Our target is a DUF3299 domain-containing protein from a Planctomycetota bacterium. The site is a patch of strands and loops where aromatic side chains sit among charged ones.

Here is the target sequence: MRLALIALLSFLPVMPGDDYEAVEFRTLSDFDWTKGMELPAEVKKFDGKKVAISGFIRTEDGSSEGIAEFWLVDQGCDCEGWPKMNEVISCMMPDGEVISNDDSPITVRGTLEVGEIIEDGYVVSIYRLKVDTVE

And here is the starting binder, a 64-residue minibinder: SLEELARRIREHPEIANYFARRFAEEIGDRSEAFNIVDGEIIPVFGSRKARRNAKELDRLLAAQ

Predicted complex (target, then binder):
């Protein structure tokens, strides 16, 4: 009888910090983005923050297995045109970890970076996610 | 081809993004996709292949 009470108290007061703020994809995408603009404070506030965001996987070569790098988009298809730069999150899995894509939506948890990266005069990304977990 | 894309854009600049969309759809390669917004060529996923094509398209448009 006495030993069962100790286990219950150990779990309640100290939960492992999995403190990801849920962010709707629209929060990141609901503005008219153009190259070189000052990003709205509403998206910049997430720079360096742990977030959880749901969306669909896109890969450069269309692969569905062994995915270490991918883009997260809000649409399951490209039927209404190509996504804009503020509608794409560039995601990187942890070293040595890969996922599979069955075309179902996923939720990614990780640290978001917000800021425009340009290479050779062309935009590379404005949202980057260092992924911790995928579900 | 990018040369044909440049020609179509010069002829009808008001629908440049439509031509860019058709270009990537005809190739069937998402990594070559870009948008054209107010004369700026924006690679959709920022891929190296898309940036390379964007650079060549800019060169072709400037040469005419």
């Amino acid at each position: 009888m006495r030993l069962a009470l100790i286990a219950l108290l150990s779990f309640l007061p100290v939960m492992p910090g999995d403190d990801y703020e849920a962010v709707e994809f629209r929060t990141l995408s609901d503005f008219d983005w153009t190259k070189g603009m000052e990003l709205p404070a509403e998206v910049k506030k997430f720079d360096g923050k742990k977030v959880a965001i749901s969306g669909f996987i896109r890969t450069e070569d269309g692969s569905s297995e062994g995915i270490a790098e991918f883009w997260l988009v809000d649409q399951g298809c490209d039927c209404e045109g190509w996504p804009k730069m503020n509608e794409v999150i560039s995601c990187m899995m942890p070293d040595g970890e890969v996922i599979s894509n069955d075309d179902s939506p996923i939720t990614v948890r990780g640290t978001l970076e917000v800021g425009e990266i340009i290479e050779d005069g062309y935009v590379v990304s404005i949202y980057r996610l260092k992924v911790d977990t995928v579900e | 081809s990018l040369e044909e894309l440049a020609r179509r854009i010069r002829e009808h600049p008001e629908i440049a993004n439509y031509f860019a969309r058709r270009f990537a759809e005809e190739i069937g390669d998402r990594s070559e996709a870009f948008n054209i917004v107010d004369g700026e060529i924006i690679p959709v996923f920022g891929s190296r292949k898309a940036r390379r094509n964007a650079k060549e398209l800019d060169r072709l448009l400037a040469a005419q």

Every structure and every effect on binding that I describe is a computed prediction, with no measurement behind it.

At the outset, the binder's F45 lies against target R58, W71, P83 and V88. Its third helix gathers around target Y122, and several other binder residues meet target W82. Each candidate is compared with the best design so far, which I'll call the parent.

We begin with E to A at position 40 and R to Y at position 51. The modelled interface is plausibly far less stable. In the parent, E40 forms a salt bridge with target K35, while R51 forms one with target E119 and rests on Y122 and V124. Neither replacement carries a charge, but the candidate cannot be placed reliably, so I can't divide the blame.

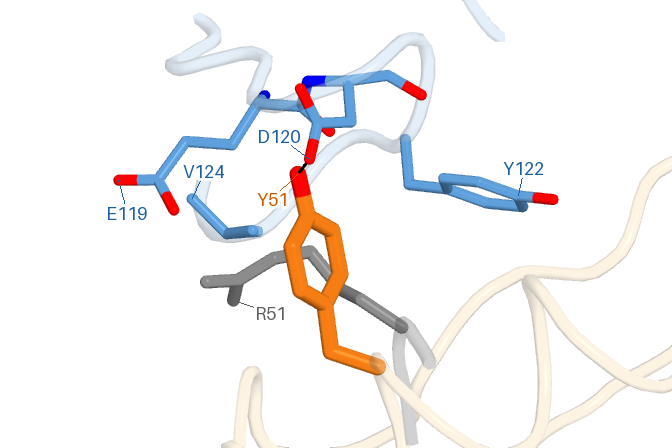
R to Y at position 51 near target E119, D120, Y122 and V124, with the old side chain gray, the new one orange and target residues blue. Throughout, dashed lines are the polar contacts of just the one model drawn; the text goes by what most predictions agree on, which may be fewer bonds.

Next is F to Y at position 45, in a loop. Predicted affinity goes up. The ring keeps the same target neighbours and the backbone hydrogen bond to W71, while binder S31 and K49 gain contacts with target E60. A hydroxyl may suit this partly polar pocket, though it shows no hydrogen bond of its own. This becomes the parent.

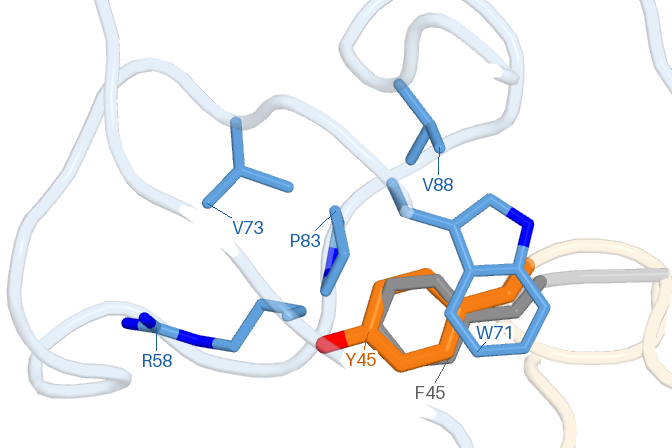
F to Y at position 45, among target R58, W71, V73, P83 and V88.

Now take V to Y at position 44 with R to Y at position 51. Against the parent, this variant is expected to bind far more weakly, and it finds no dependable placement. V44 had nestled against target W82 and P83, where a ring may be too large. Both candidates with Y51 have fared badly, which casts suspicion on it without isolating it.

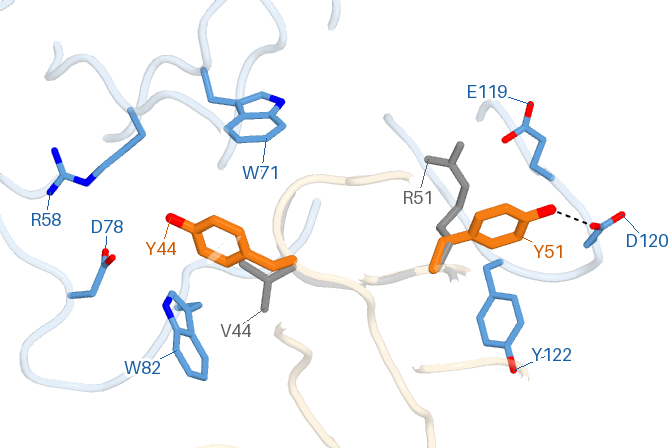
R to Y at position 51 and V to Y at position 44, with target W82, E119 and Y122.

Then comes K to R at position 55, on the third helix. Basically, predicted binding goes nowhere. The lysine leaned on target Y122, and the arginine gives that up for a salt bridge with target D120. It looks like an even trade, and the parent stays.

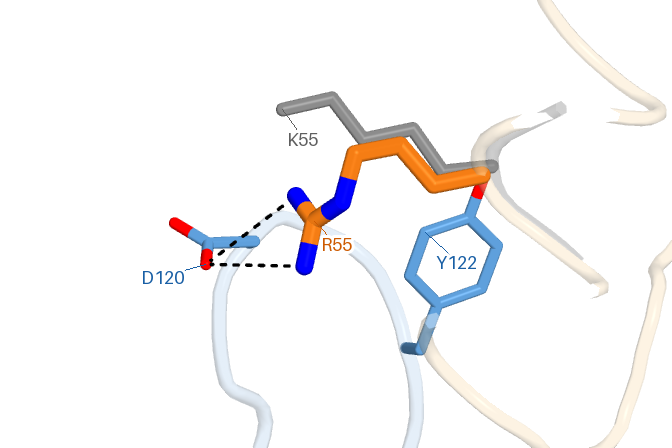
K to R at position 55, beside target D120 and Y122.

Let's combine E to D at position 40, G to R at position 46 and D to G at position 58. The computed result is much weaker binding, with no trustworthy pose. G46 only grazed target M85, V123 and V124, so an arginine could be crowded against that greasy surface. Glycine also removes binder D58's hydrogen bond to target Y122, and the shorter D40 might miss target K35.

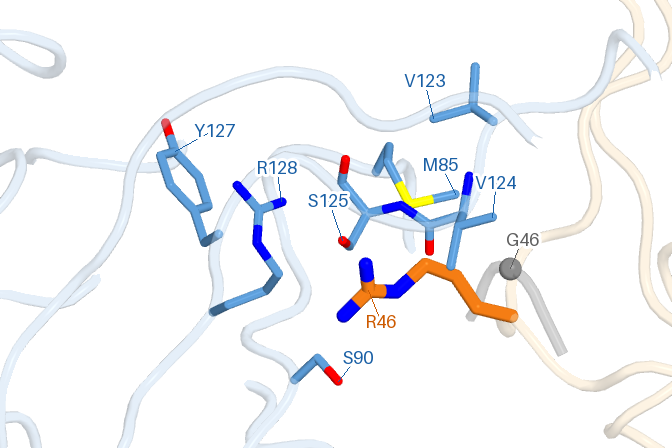
G to R at position 46, laid onto the parent's pose near target M85, V123 and V124.

Here we have R to Y at position 21 and D to P at position 58. The modelled interface is plausibly as stable as before. Where R21 made only glancing contact, Y21 hydrogen-bonds to the backbone of target D78 and C79 and covers G81 and W82. Meanwhile, P58 loses hold of target Y122. The effects may cancel, and we keep the parent.

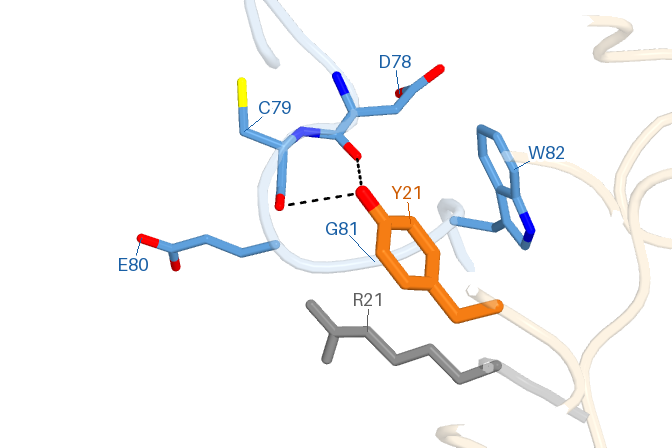
R to Y at position 21, beside target D78, C79, G81 and W82.

Consider N to Y at position 35 with G to L at position 46. Predicted affinity drops sharply, and the binder's position becomes uncertain. Binder N35 had touched target W82 and hydrogen-bonded to the backbone of P83, which a longer tyrosine is unlikely to reproduce. Position 46 has now featured in poor candidates with both charged and greasy side chains, so space may be the issue.

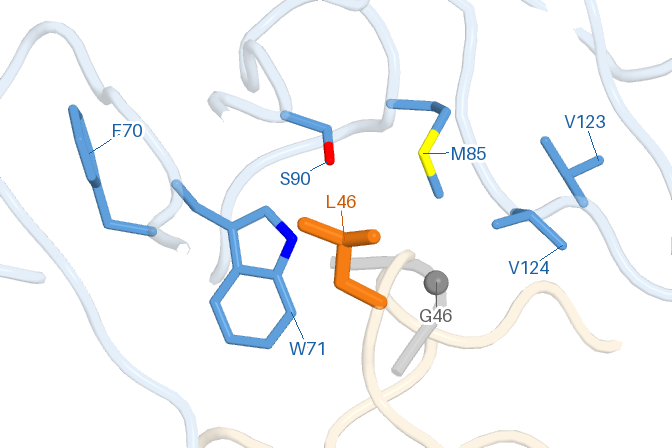
G to L at position 46, laid onto the parent's pose near target W71, M85, V123 and V124.

We move to S to F at position 31 and E to P at position 40. This variant should bind far more weakly than the parent, by prediction, and has no credible pose. Phenylalanine cannot make S31's hydrogen bond to the backbone of target E60. Proline removes the salt bridge with target K35 and may distort the binder's strand.

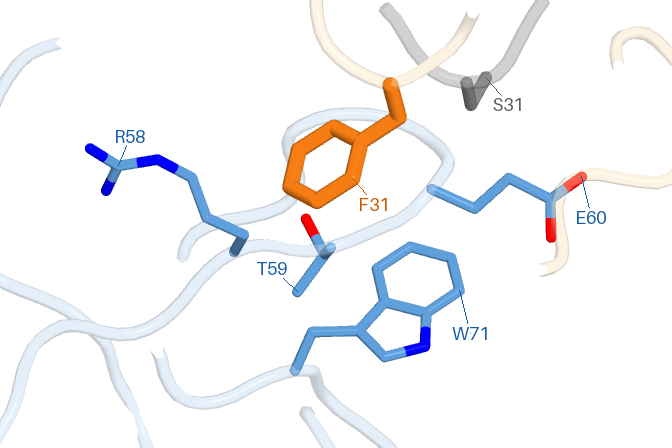
S to F at position 31, laid onto the parent's pose near target R58, T59, E60 and W71.

What about D to S at position 29 and E to Y at position 40? In the model, binding basically stays put, and so does the parent. D29 hardly reached target E60, and S29 has no lasting contact. Y40 still lies along target K35, and binder I42 picks up target M85. So the salt bridge at position 40 appears dispensable.

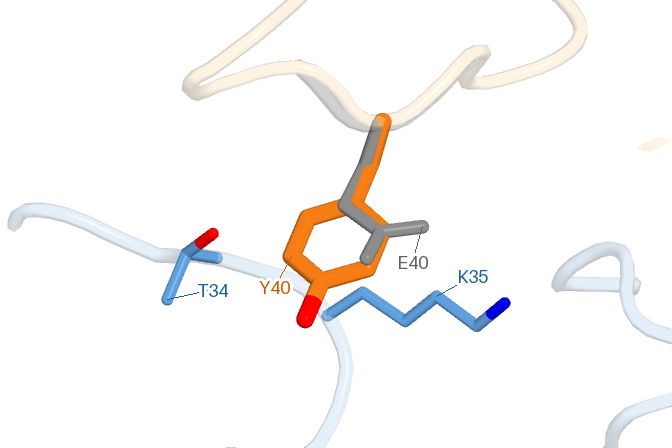
E to Y at position 40, beside target T34 and K35.

Now we pair E to Y at position 32 with K to R at position 55. The calculation gives tighter binding. This time R55 reaches target D120 while also resting on Y122 and making a backbone hydrogen bond with it. Binder position 32 has no stable contact before or after. Yet R55 alone was neutral, so Y32 presumably helps indirectly, perhaps by reshaping its loop, where R30 trades contacts. Both changes are carried forward.

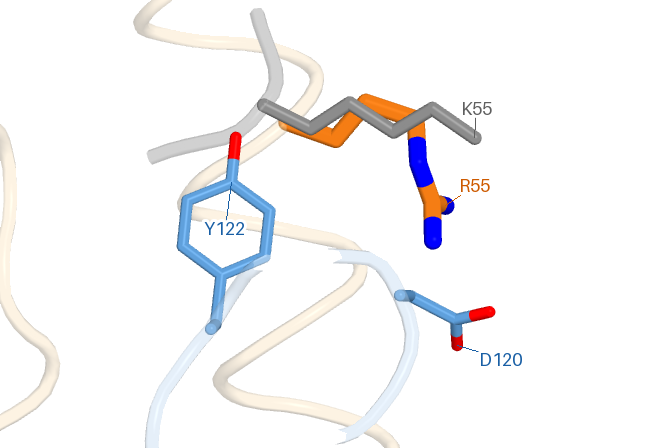
K to R at position 55, with target D120 and Y122.

Staying on the third helix, take A to Q at position 54. The modelled interface is plausibly less stable. Glutamine still touches target Y122, but binder P43 loses its contact with that ring and R55 loses its backbone hydrogen bond there. I infer that the longer side chain disturbs a close fit.

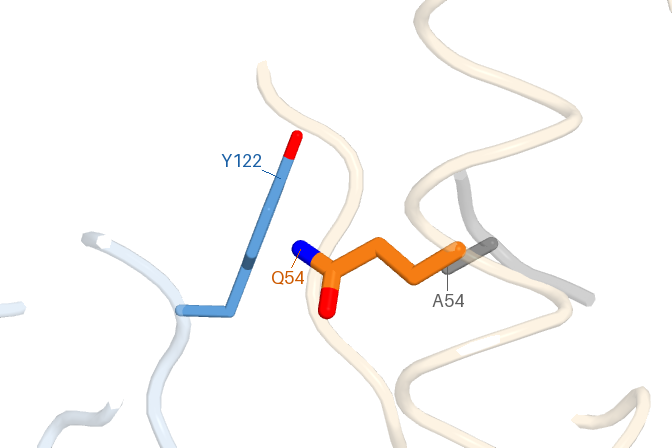
A to Q at position 54, against target Y122.

Next come I to P at position 27, V to E at position 37 and E to D at position 40. Predicted affinity rises by a large margin. E37 reaches target W33, which the valine did not, and D40 lies against target K35 without the salt bridge. Position 27 stays off the target, though proline may stiffen its loop. Elsewhere, binder R21 and F23 gain backbone hydrogen bonds with target W82, as some packing there is lost. No single change can claim the credit, and all three enter the parent.

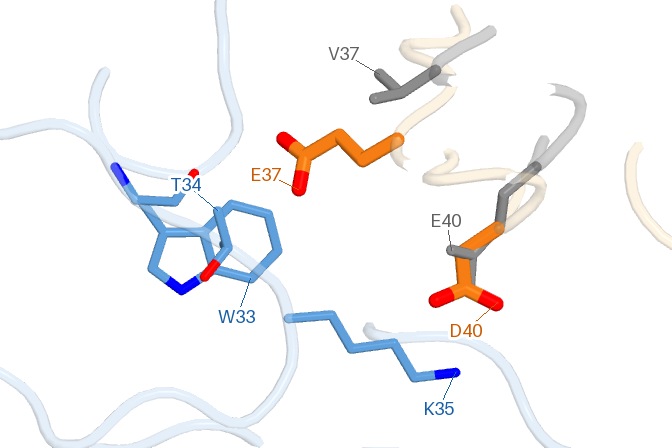
V to E at position 37 and E to D at position 40, beside target W33, T34 and K35.

Then we try S to R at position 31, A to E at position 33 and S to K at position 47. Compared with the parent, expected binding is far weaker, and no reliable pose emerges. S31 touched target E60, A33 sat on target W82, and S47 hydrogen-bonded to E60 beside W71. Positive charges near E60 sound attractive, but these long side chains may not fit where small ones did.

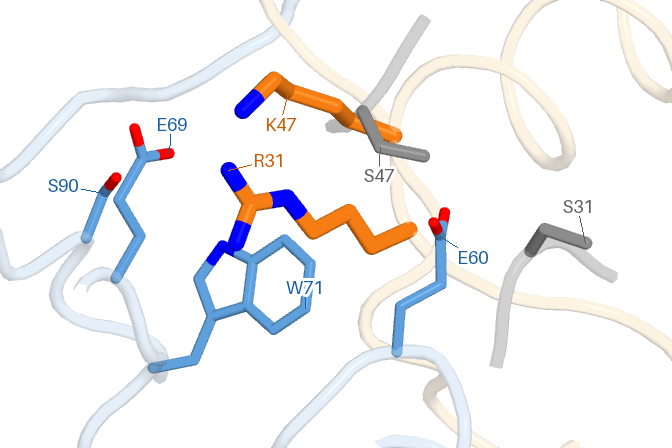
S to K at position 47 and S to R at position 31, laid onto the parent's pose near target E60, E69 and W71.

Take P to G at position 43, on the second strand. This pushes predicted binding steeply downward. The proline ring rested on target Y122, which glycine merely brushes. The backbone hydrogen bonds from binder R21 and F23 to target W82 also vanish, suggesting that proline helps position the whole binder.

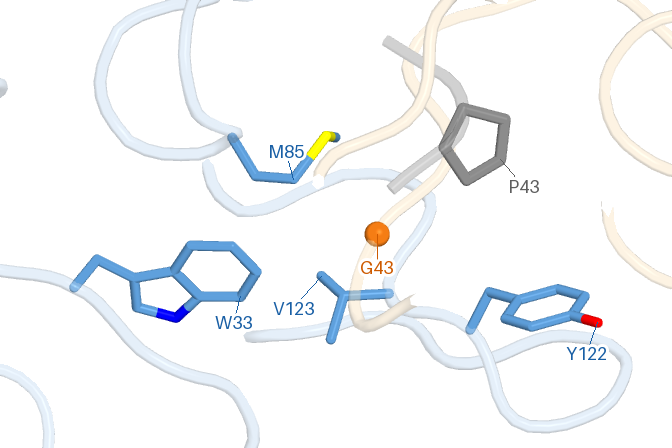
P to G at position 43, with the parent laid onto the new pose near target W33, M85, Y122 and V123.

Now G to R at position 28 and R to V at position 55. Computed binding is much weaker. Position 28 only skims the target around E60 either way. V55 still touches target Y122, but loses the backbone hydrogen bond and the salt bridge with D120. That is the more visible loss, although replacing a loop glycine could matter too.

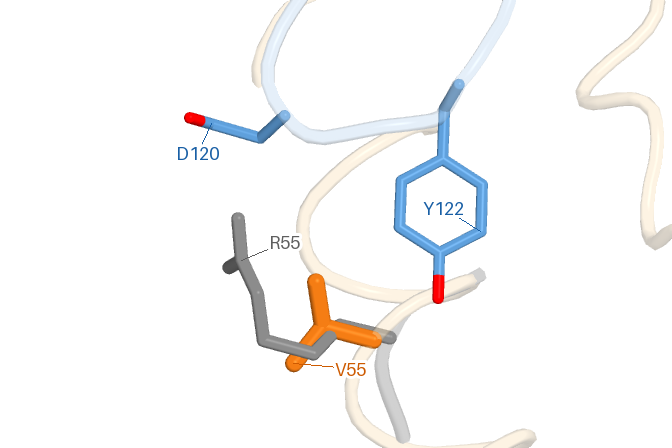
R to V at position 55, beside target D120 and Y122.

Consider E to R at position 37. The modelled interface is plausibly less stable. Arginine gains a salt bridge with target D32, a hydrogen bond to the backbone of W33 and contact with T34. However, it stops packing against W33, while binder V44 loses target K84 and Y45 loses target V73. Gains at the edge may have cost some fit at the centre.

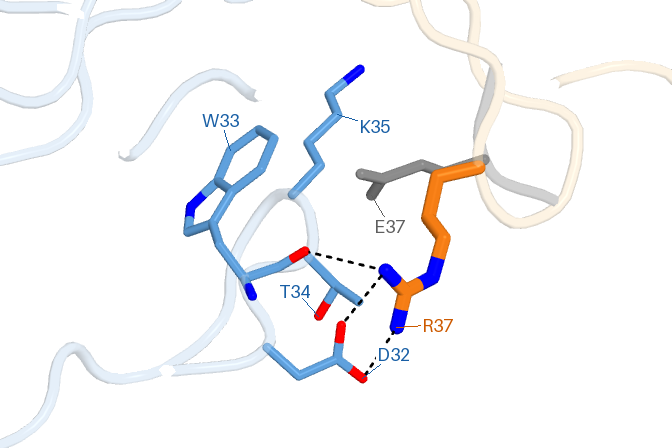
E to R at position 37, near target D32, W33, T34 and K35.

The best design, then, carries P27, Y32, E37, D40, Y45 and R55. Its interface is modelled with confidence, and it is predicted to bind far better than the starting binder.

Here is its sequence: SLEELARRIREHPEIANYFARRFAEEPGDRSYAFNIEDGDIIPVYGSRKARRNARELDRLLAAQ

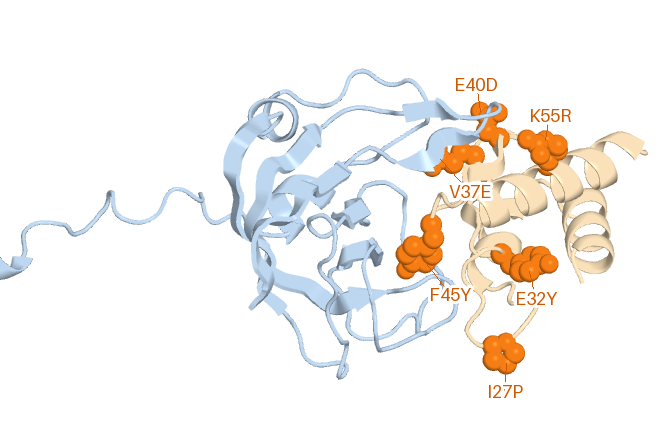
The final complex, with the target pale blue, the binder pale orange and the changed side chains as orange spheres.

So what does this target want? The predictions favor tyrosine at binder position 45, against target R58, W71, V73 and P83. Around target Y122, they favor proline at 43 and a small residue at 54, with arginines at 51 and 55 reaching target E119 and D120. Target W82 is held through backbone hydrogen bonds with binder positions 21 and 23. Near target W33 and K35, glutamate beats arginine at 37, while 40 needs no salt bridge. P27 and Y32 belong to the favored combinations without any steady contact.

The predictions argue against glycine at 43 and glutamine at 54. More tentatively, because these changes came in groups, avoid bulk at 31, 33, 35, 44, 46 and 47, and avoid losing the positive charge at 51 or 55.